# A nanobody at the strands and loops of a bacterial NUDIX hydrolase

The surface that this nanobody covered on its target, a bacterial NUDIX hydrolase, combined a largely nonpolar stretch of strands, the turn joining them, and neighboring loops bearing charged side chains.

Target sequence: MADYISYIRGMVGHDMVIMTAACAVIEDENGRILLQKRPDGKWGLPGGIAELGEALHETAERETLEETGLRVRADKLIGIYSRYSAVCANGDKIQPMVALFSAEVMGGELYADGGETLELRYFGRDEIPEIYCLQHRDMITDYFTGNTGFYR

Starting nanobody: QVQLVESGGGLAQAGGSLRLSCAASGRSISIYTMAWFRQPPGKEREFVAAGERGGGKTYYADSVKGRFTISRDNAKNTVYLQMNSLKPEDTAVYYCAAGYSPKNSGIVYFDYWGQGTQVTVSS

Structure prediction before any mutation:
């Protein structure tokens, strides 16, 4: 389904829905993490909404390839980030639940598409730019603790 | 960043019309989903209308569909809400909002808000 939110809305109308997603943290050799710059100038982790039939680590791997050009393998589950809210363009509310994975690069080359992703860059913990939402900000903060098993 | 200023509010009679404007500065609205929300007296803020970036789709709350029209003029960096067939229940403070929405998800974080303009509709 090209737009799962539109699909589910056709069935449930305007009721609030839960949307499941996954994101990946990818480090360079210096412990910096890969972030994507959006057209609004704010940054986030690669990731996106799960497709039907997909395991969440597969979502993280697929979205990373599509958004960054890197082929990655999910390594560890860092945490689950579940009590957050967002809206769709039509004003309807959603609750995005995100699984965050660390991932290892297996191949590919960084490629920003120039449309939805203006820039791809690695950042250290003291250089983190403006992050577009609280959910991603919390994920990044937790990742840099060095711990796993977060539930938010 | 983007600053948003609403204007055009005021007093209207039931059945009448008003046109709200939202002037943006700091950045072009061409990359944003632009929306109008309203807060009726004693109630929570509610969605009214939105227009996606790039001349895309428009959306309306059921309570205003057919009566209100959102539009934008990217050259003037301005968003409008044409309100026709006004009802007393349209009385509210109207807010302009902006946020970036990716094409494939449609999820928007409305980061930028105006101060609001009062609309009062008397019977």
């Amino acid at each position: 389904m090209a737009d799962y939110i539109s699909y589910i809305r056709g069935m449930v109308g305007h009721d609030m829905v839960i949307m499941t997603a996954a994101c990946a943290v990818i480090e360079d050799e210096n412990g910096r993490i890969l972030l994507q710059k959006r057209p609004d100038g704010k940054w986030g982790l690669p990731g996106g909404i799960a497709e039907l039939g997909e395991a969440l680590h597969e979502t993280a791997e697929r979205e990373t390839l599509e958004e960054t050009g890197l082929r990655v393998r999910a390594d560890k589950l860092i945490g689950i980030y579940s009590r957050y809210s967002a809206v769709c363009a039509n004003g309807d509310k959603i609750q995005p639940m995100v699984a965050l994975f660390s991932a290892e690069v297996m191949g590919g080359e960084l490629y920003a598409d120039g449309g939805e992703t203006l820039e791809l860059r690695y950042f250290g913990r003291d250089e983190i730019p403006e992050i577009y939402c609280l959910q991603h900000r919390d994920m990044i903060t937790d990742y840099f603790t060095g711990n796993t098993g977060f539930y938010r | 960043q983007v600053q948003l200023v609403e204007s055009g509010g005021g007093l209207a009679q039931a059945g009448g019309s008003l046109r709200l404007s939202c002037a943006a500065s700091g950045r072009s609205i061409s990359i944003y989903t632009m929306a109008w929300f309203r807060q009726p007296p004693g109630k929570e803020r509610e969605f009214v209308a939105a227009g996606e970036r790039g001349g895309g789709k428009t959306y309306y709350a059921d309570s205003v569909k057919g009566r209100f029209t959102i539009s934008r003029d990217n050259a003037k960096n301005t968003v409008y809400l044409q309100m026709n067939s006004l009802k007393p229940e349209d009385t509210a403070v109207y807010y302009c909002a902006a946020g970036y929405s990716p094409k494939n998800s449609g999820i928007v974080y409305f980061d930028y808000w105006g101060q609001g303009t009062q609309v009062t509709v008397s019977s």

Numbering runs sequentially along each chain, not by an antibody scheme. Every structure and binding outcome here was computed rather than measured.

At the start, the binder's CDR3 formed backbone hydrogen bonds with target V87 and A89, while all three CDRs reached the loops carrying target D40 or E116. Each variant was made from and compared with the template, the best design so far.

## CDR3 and its CDR2 neighbors

The G106L/V108N/Y109K variant was predicted to bind far less tightly than the template. Binder G106 and V108 had made the backbone bonds to target A89 and V87, and binder Y109 had rested against target A86, Y132 and C133. The variant could not be placed reliably, so its contacts were unknown. Putting polar and charged groups against this mostly nonpolar surface may have been costly.

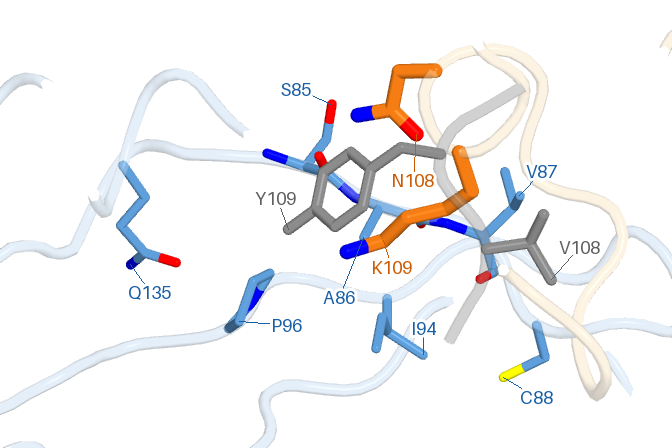
Binder edits Y109K and V108N overlaid on the template's pose near target A86, V87 and C88, with old side chains gray, new ones orange and target residues blue. These views use one predicted model apiece and draw its polar contacts as dashes; the text counts only contacts that most of the models share.

When Y100M/G106N/I107L was modeled, the complex was greatly destabilized, and no dependable pose emerged. Binder Y100 had lain against target R38, P39 and D40 and hydrogen-bonded to E116, while binder I107 had touched target I94. Methionine offers neither tyrosine's ring nor its hydroxyl, though the other edits could have shared the blame.

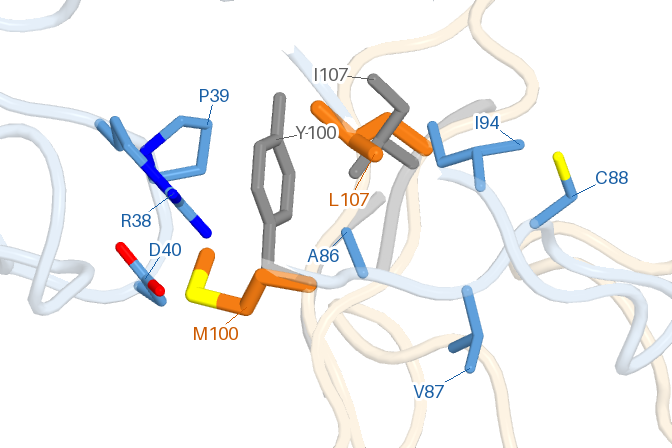
Binder edits Y100M and I107L overlaid on the template's pose, with target R38, P39, D40 and I94.

With E52K/Y100H, the binder's predicted hold loosened sharply. Binder E52, in CDR2, had leaned on target A89, and lysine reversed its charge. Histidine at binder position 100 kept a ring but may have been too short to reach target E116. The model was too uncertain to test either explanation.

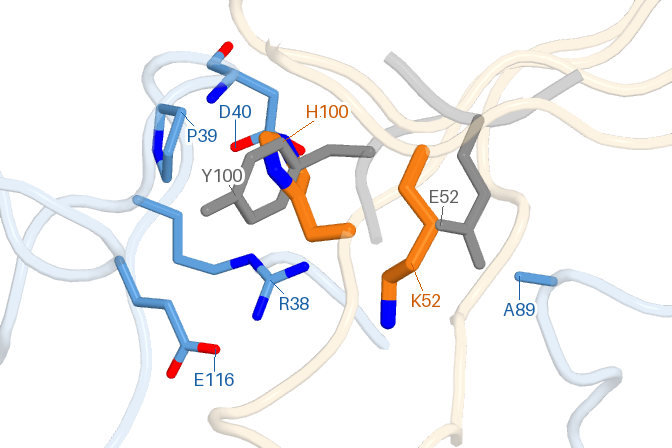
Binder edits Y100H and E52K, with target R38, D40, A89 and E116.

The A50D/I107W/D111Y variant was predicted to bind much more weakly and had no trustworthy pose. Binder A50 had only grazed target A89, and binder D111 had formed a salt bridge with target K42, despite lying near the like-charged D40. Losing that bridge, adding charge beside target A89 or crowding target I94 with tryptophan could each have hurt.

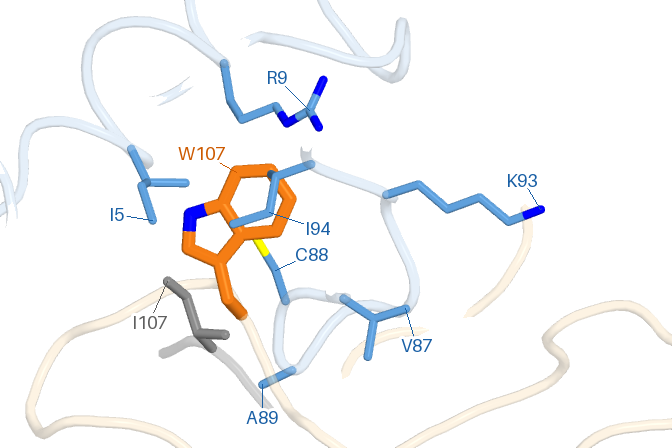
Binder edit I107W overlaid on the template's pose, with target I5, C88 and I94.

Modeling P102Q/V108Y/D111Q strongly destabilized the complex and left the new contacts unresolved. Binder P102 had merely brushed target E116, whereas binder V108 had sat against target A89, where tyrosine may have been too bulky. Neutral glutamine at binder position 111 also could not keep the salt bridge to target K42.

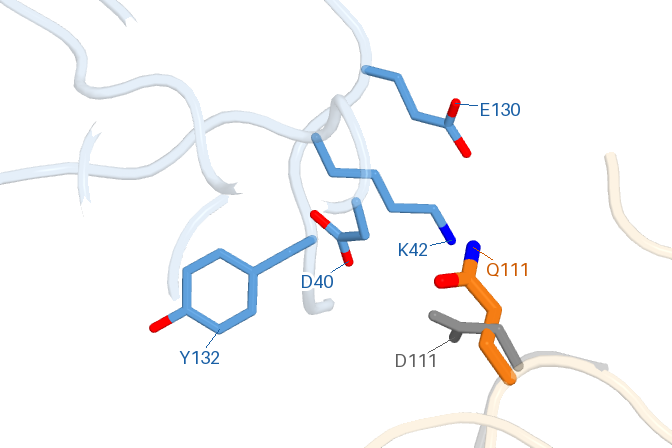
Binder edit D111Q overlaid on the template's pose, with target D40, K42 and Y132.

## The CDR1 and CDR2 flanks

With I31V/Y59Q, the computed hold became far looser. Binder I31, in CDR1, had contacted target D40, and binder Y59, in CDR2, had covered the target turn at A89 and N90. Both replacements were smaller and perhaps gave up useful packing, but no reliable structure showed this.

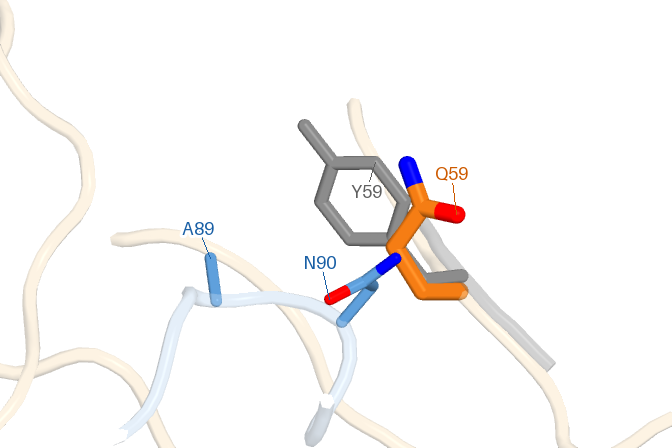
Binder edit Y59Q beside target A89 and N90.

## CDR3 along the strands and turn

The G106R/I107L variant was predicted to bind less tightly than the template. Binder R106 kept the backbone bond to target A89, and binder L107 touched target A86 as well as I94. These contacts did not explain the decline.

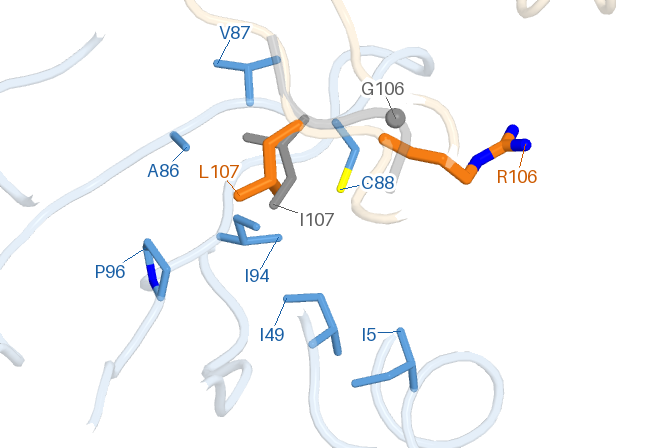
Binder edits I107L and G106R, with target A86, C88 and I94.

When I107Y was modeled, the complex was greatly destabilized. The ring reached target I49 and A86 in addition to I94, and binder Y112 gained a hydrogen bond to target K42. More contacts therefore did not mean a better design. Perhaps the site suited isoleucine's compact, branched shape better than a ring with a polar tip.

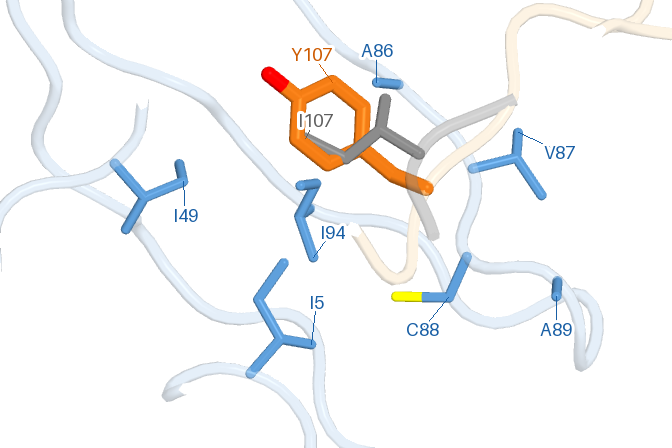
Binder edit I107Y among target I49, A86 and I94.

With P102A/F110Y, the predicted hold tightened, and this variant became the template. Binder A102, like the proline, only skimmed target E116. Binder Y110 kept phenylalanine's contact with target V87 and added a hydrogen bond to the backbone of target A89. Gaining a polar contact without sacrificing packing plausibly helped, although neither edit was tried alone.

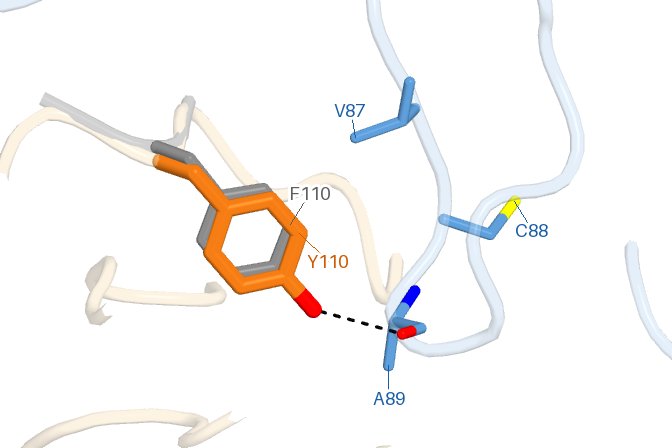
Binder edit F110Y beside target V87, C88 and A89.

The G106P variant was predicted to bind more tightly and became the template in turn. Proline, which has no backbone NH, gave up glycine's hydrogen bond with target A89 but nestled against target I5, M19 and I94. Binder I31, I107 and V108 gained contact with target P39, P96 and C88, respectively, while framework residue F47 left target G91. The added nonpolar packing apparently outweighed the lost bond.

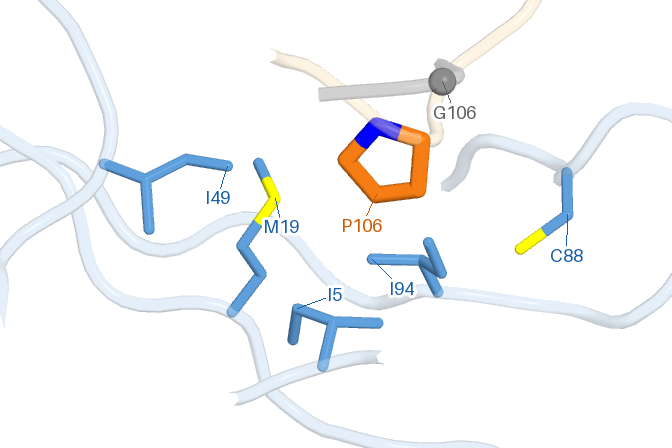
Binder edit G106P near target I5, M19 and I94.

When K103P/S105N/P106G was modeled, the complex was stabilized, and these edits were carried forward. Binder S105 had scarcely reached target I49, whereas N105 lay against target N90 and hydrogen-bonded to the backbone of A89 and N90. The restored glycine traded proline's packing for the original bond to target A89, and binder P103 lost most of lysine's contact with target E116. An amide suits a turn's exposed backbone, making N105 a likely but unproven contributor.

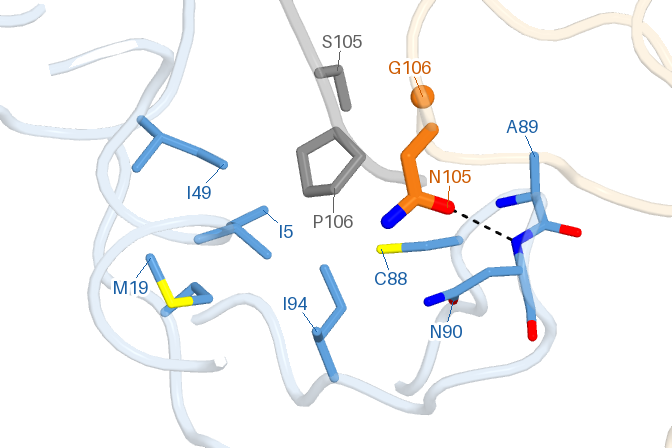
Binder edits P106G and S105N, with target I5, M19, A89 and N90.

## The charged loops

With I31Y/A102R, the modeled hold loosened. Binder Y31 lost isoleucine's packing against target D40 and only grazed P39. Binder R102 formed a salt bridge with target E67, where alanine had made little contact, and binder R27 and Y110 gained hydrogen bonds to the target backbone. The lost packing, or the cost of stripping water from charged groups, may have outweighed these gains.

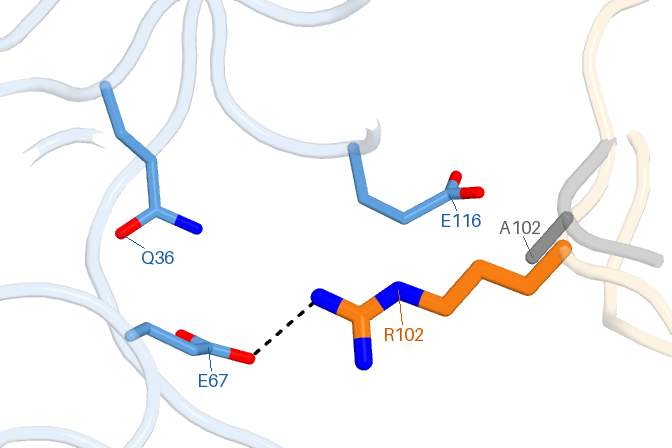
Binder edit A102R, with target Q36, E67 and E116.

The R27N/Y100K/D111Y variant was predicted to bind far less tightly, with no credible placement. Binder R27 had hydrogen-bonded to the backbone of target D40, beside the contacts of binder Y100 and D111. Replacing them together probably undermined the grip on target residues 38 to 42.

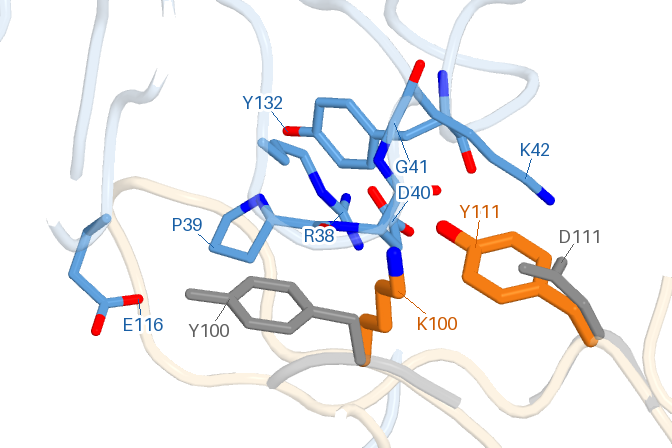
Binder edits Y100K and D111Y overlaid on the template's pose, with target R38, D40, K42 and E116.

## CDR3 side chains facing the strands

Modeling Y109F greatly destabilized the complex. The ring still met target Y132 and C133 but left A86, and binder N105 lost its contacts with the target turn, although binder E52 and P103 gained packing. No hydrogen bond had been seen for the missing hydroxyl, so its role may have been indirect, in positioning CDR3.

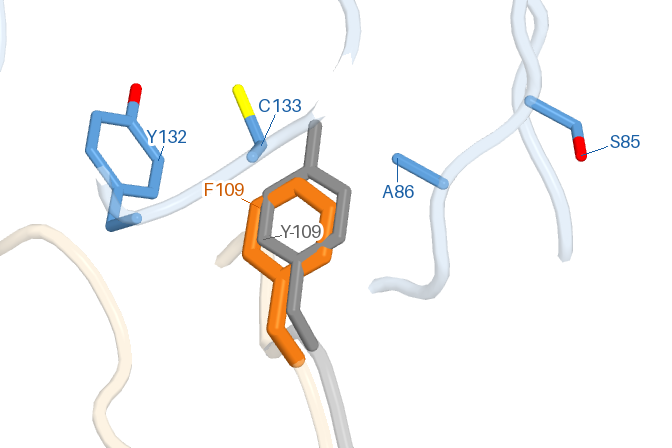
Binder edit Y109F among target S85, A86, Y132 and C133.

With I107R, the predicted hold loosened drastically, and the binder's position became uncertain. Isoleucine had met target I94 in a nonpolar setting that probably could not accommodate a long, charged side chain.

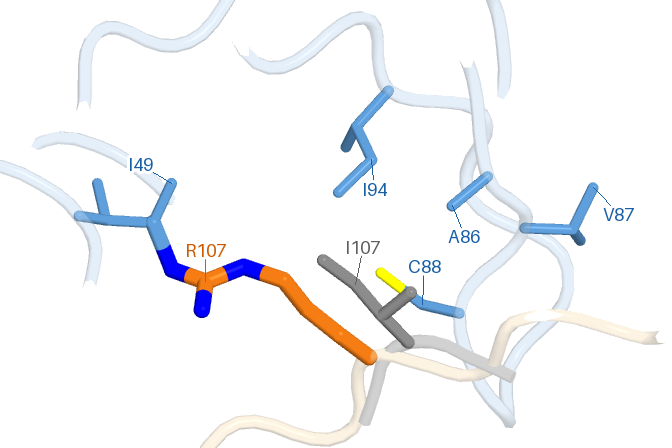
Binder edit I107R, with target I49, A86 and I94.

## The interface as a whole

The best design carried P102A/K103P/S105N/F110Y. It was predicted to bind far better than the starting nanobody, with a confidently modeled interface.

Final sequence: QVQLVESGGGLAQAGGSLRLSCAASGRSISIYTMAWFRQPPGKEREFVAAGERGGGKTYYADSVKGRFTISRDNAKNTVYLQMNSLKPEDTAVYYCAAGYSAPNNGIVYYDYWGQGTQVTVSS

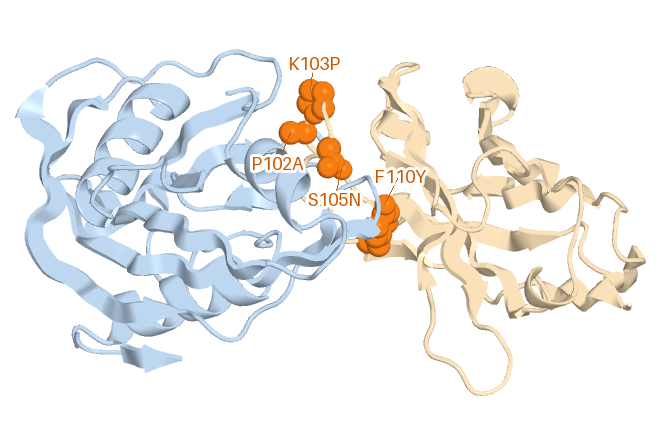
The final complex, with the target pale blue, the binder pale orange and side chains that differ from the start as orange spheres.

The predictions favored a CDR3 whose backbone paired with target V87 and A89, with isoleucine at binder position 107 against target I94 and tyrosine at 109 against target A86, Y132 and C133. Single edits argued against tyrosine or arginine at 107 and phenylalanine at 109. Position 106 accepted glycine for backbone bonding or proline for nonpolar packing.

Less certainly, because the edits came in groups, the predictions favored binder N105 at the target turn and Y110 over target V87. They also supported keeping binder I31, Y100 and D111 at the charged patch, Y59 at the turn and V108 along the strand. Variants that replaced several of these established contacts at once fared consistently poorly.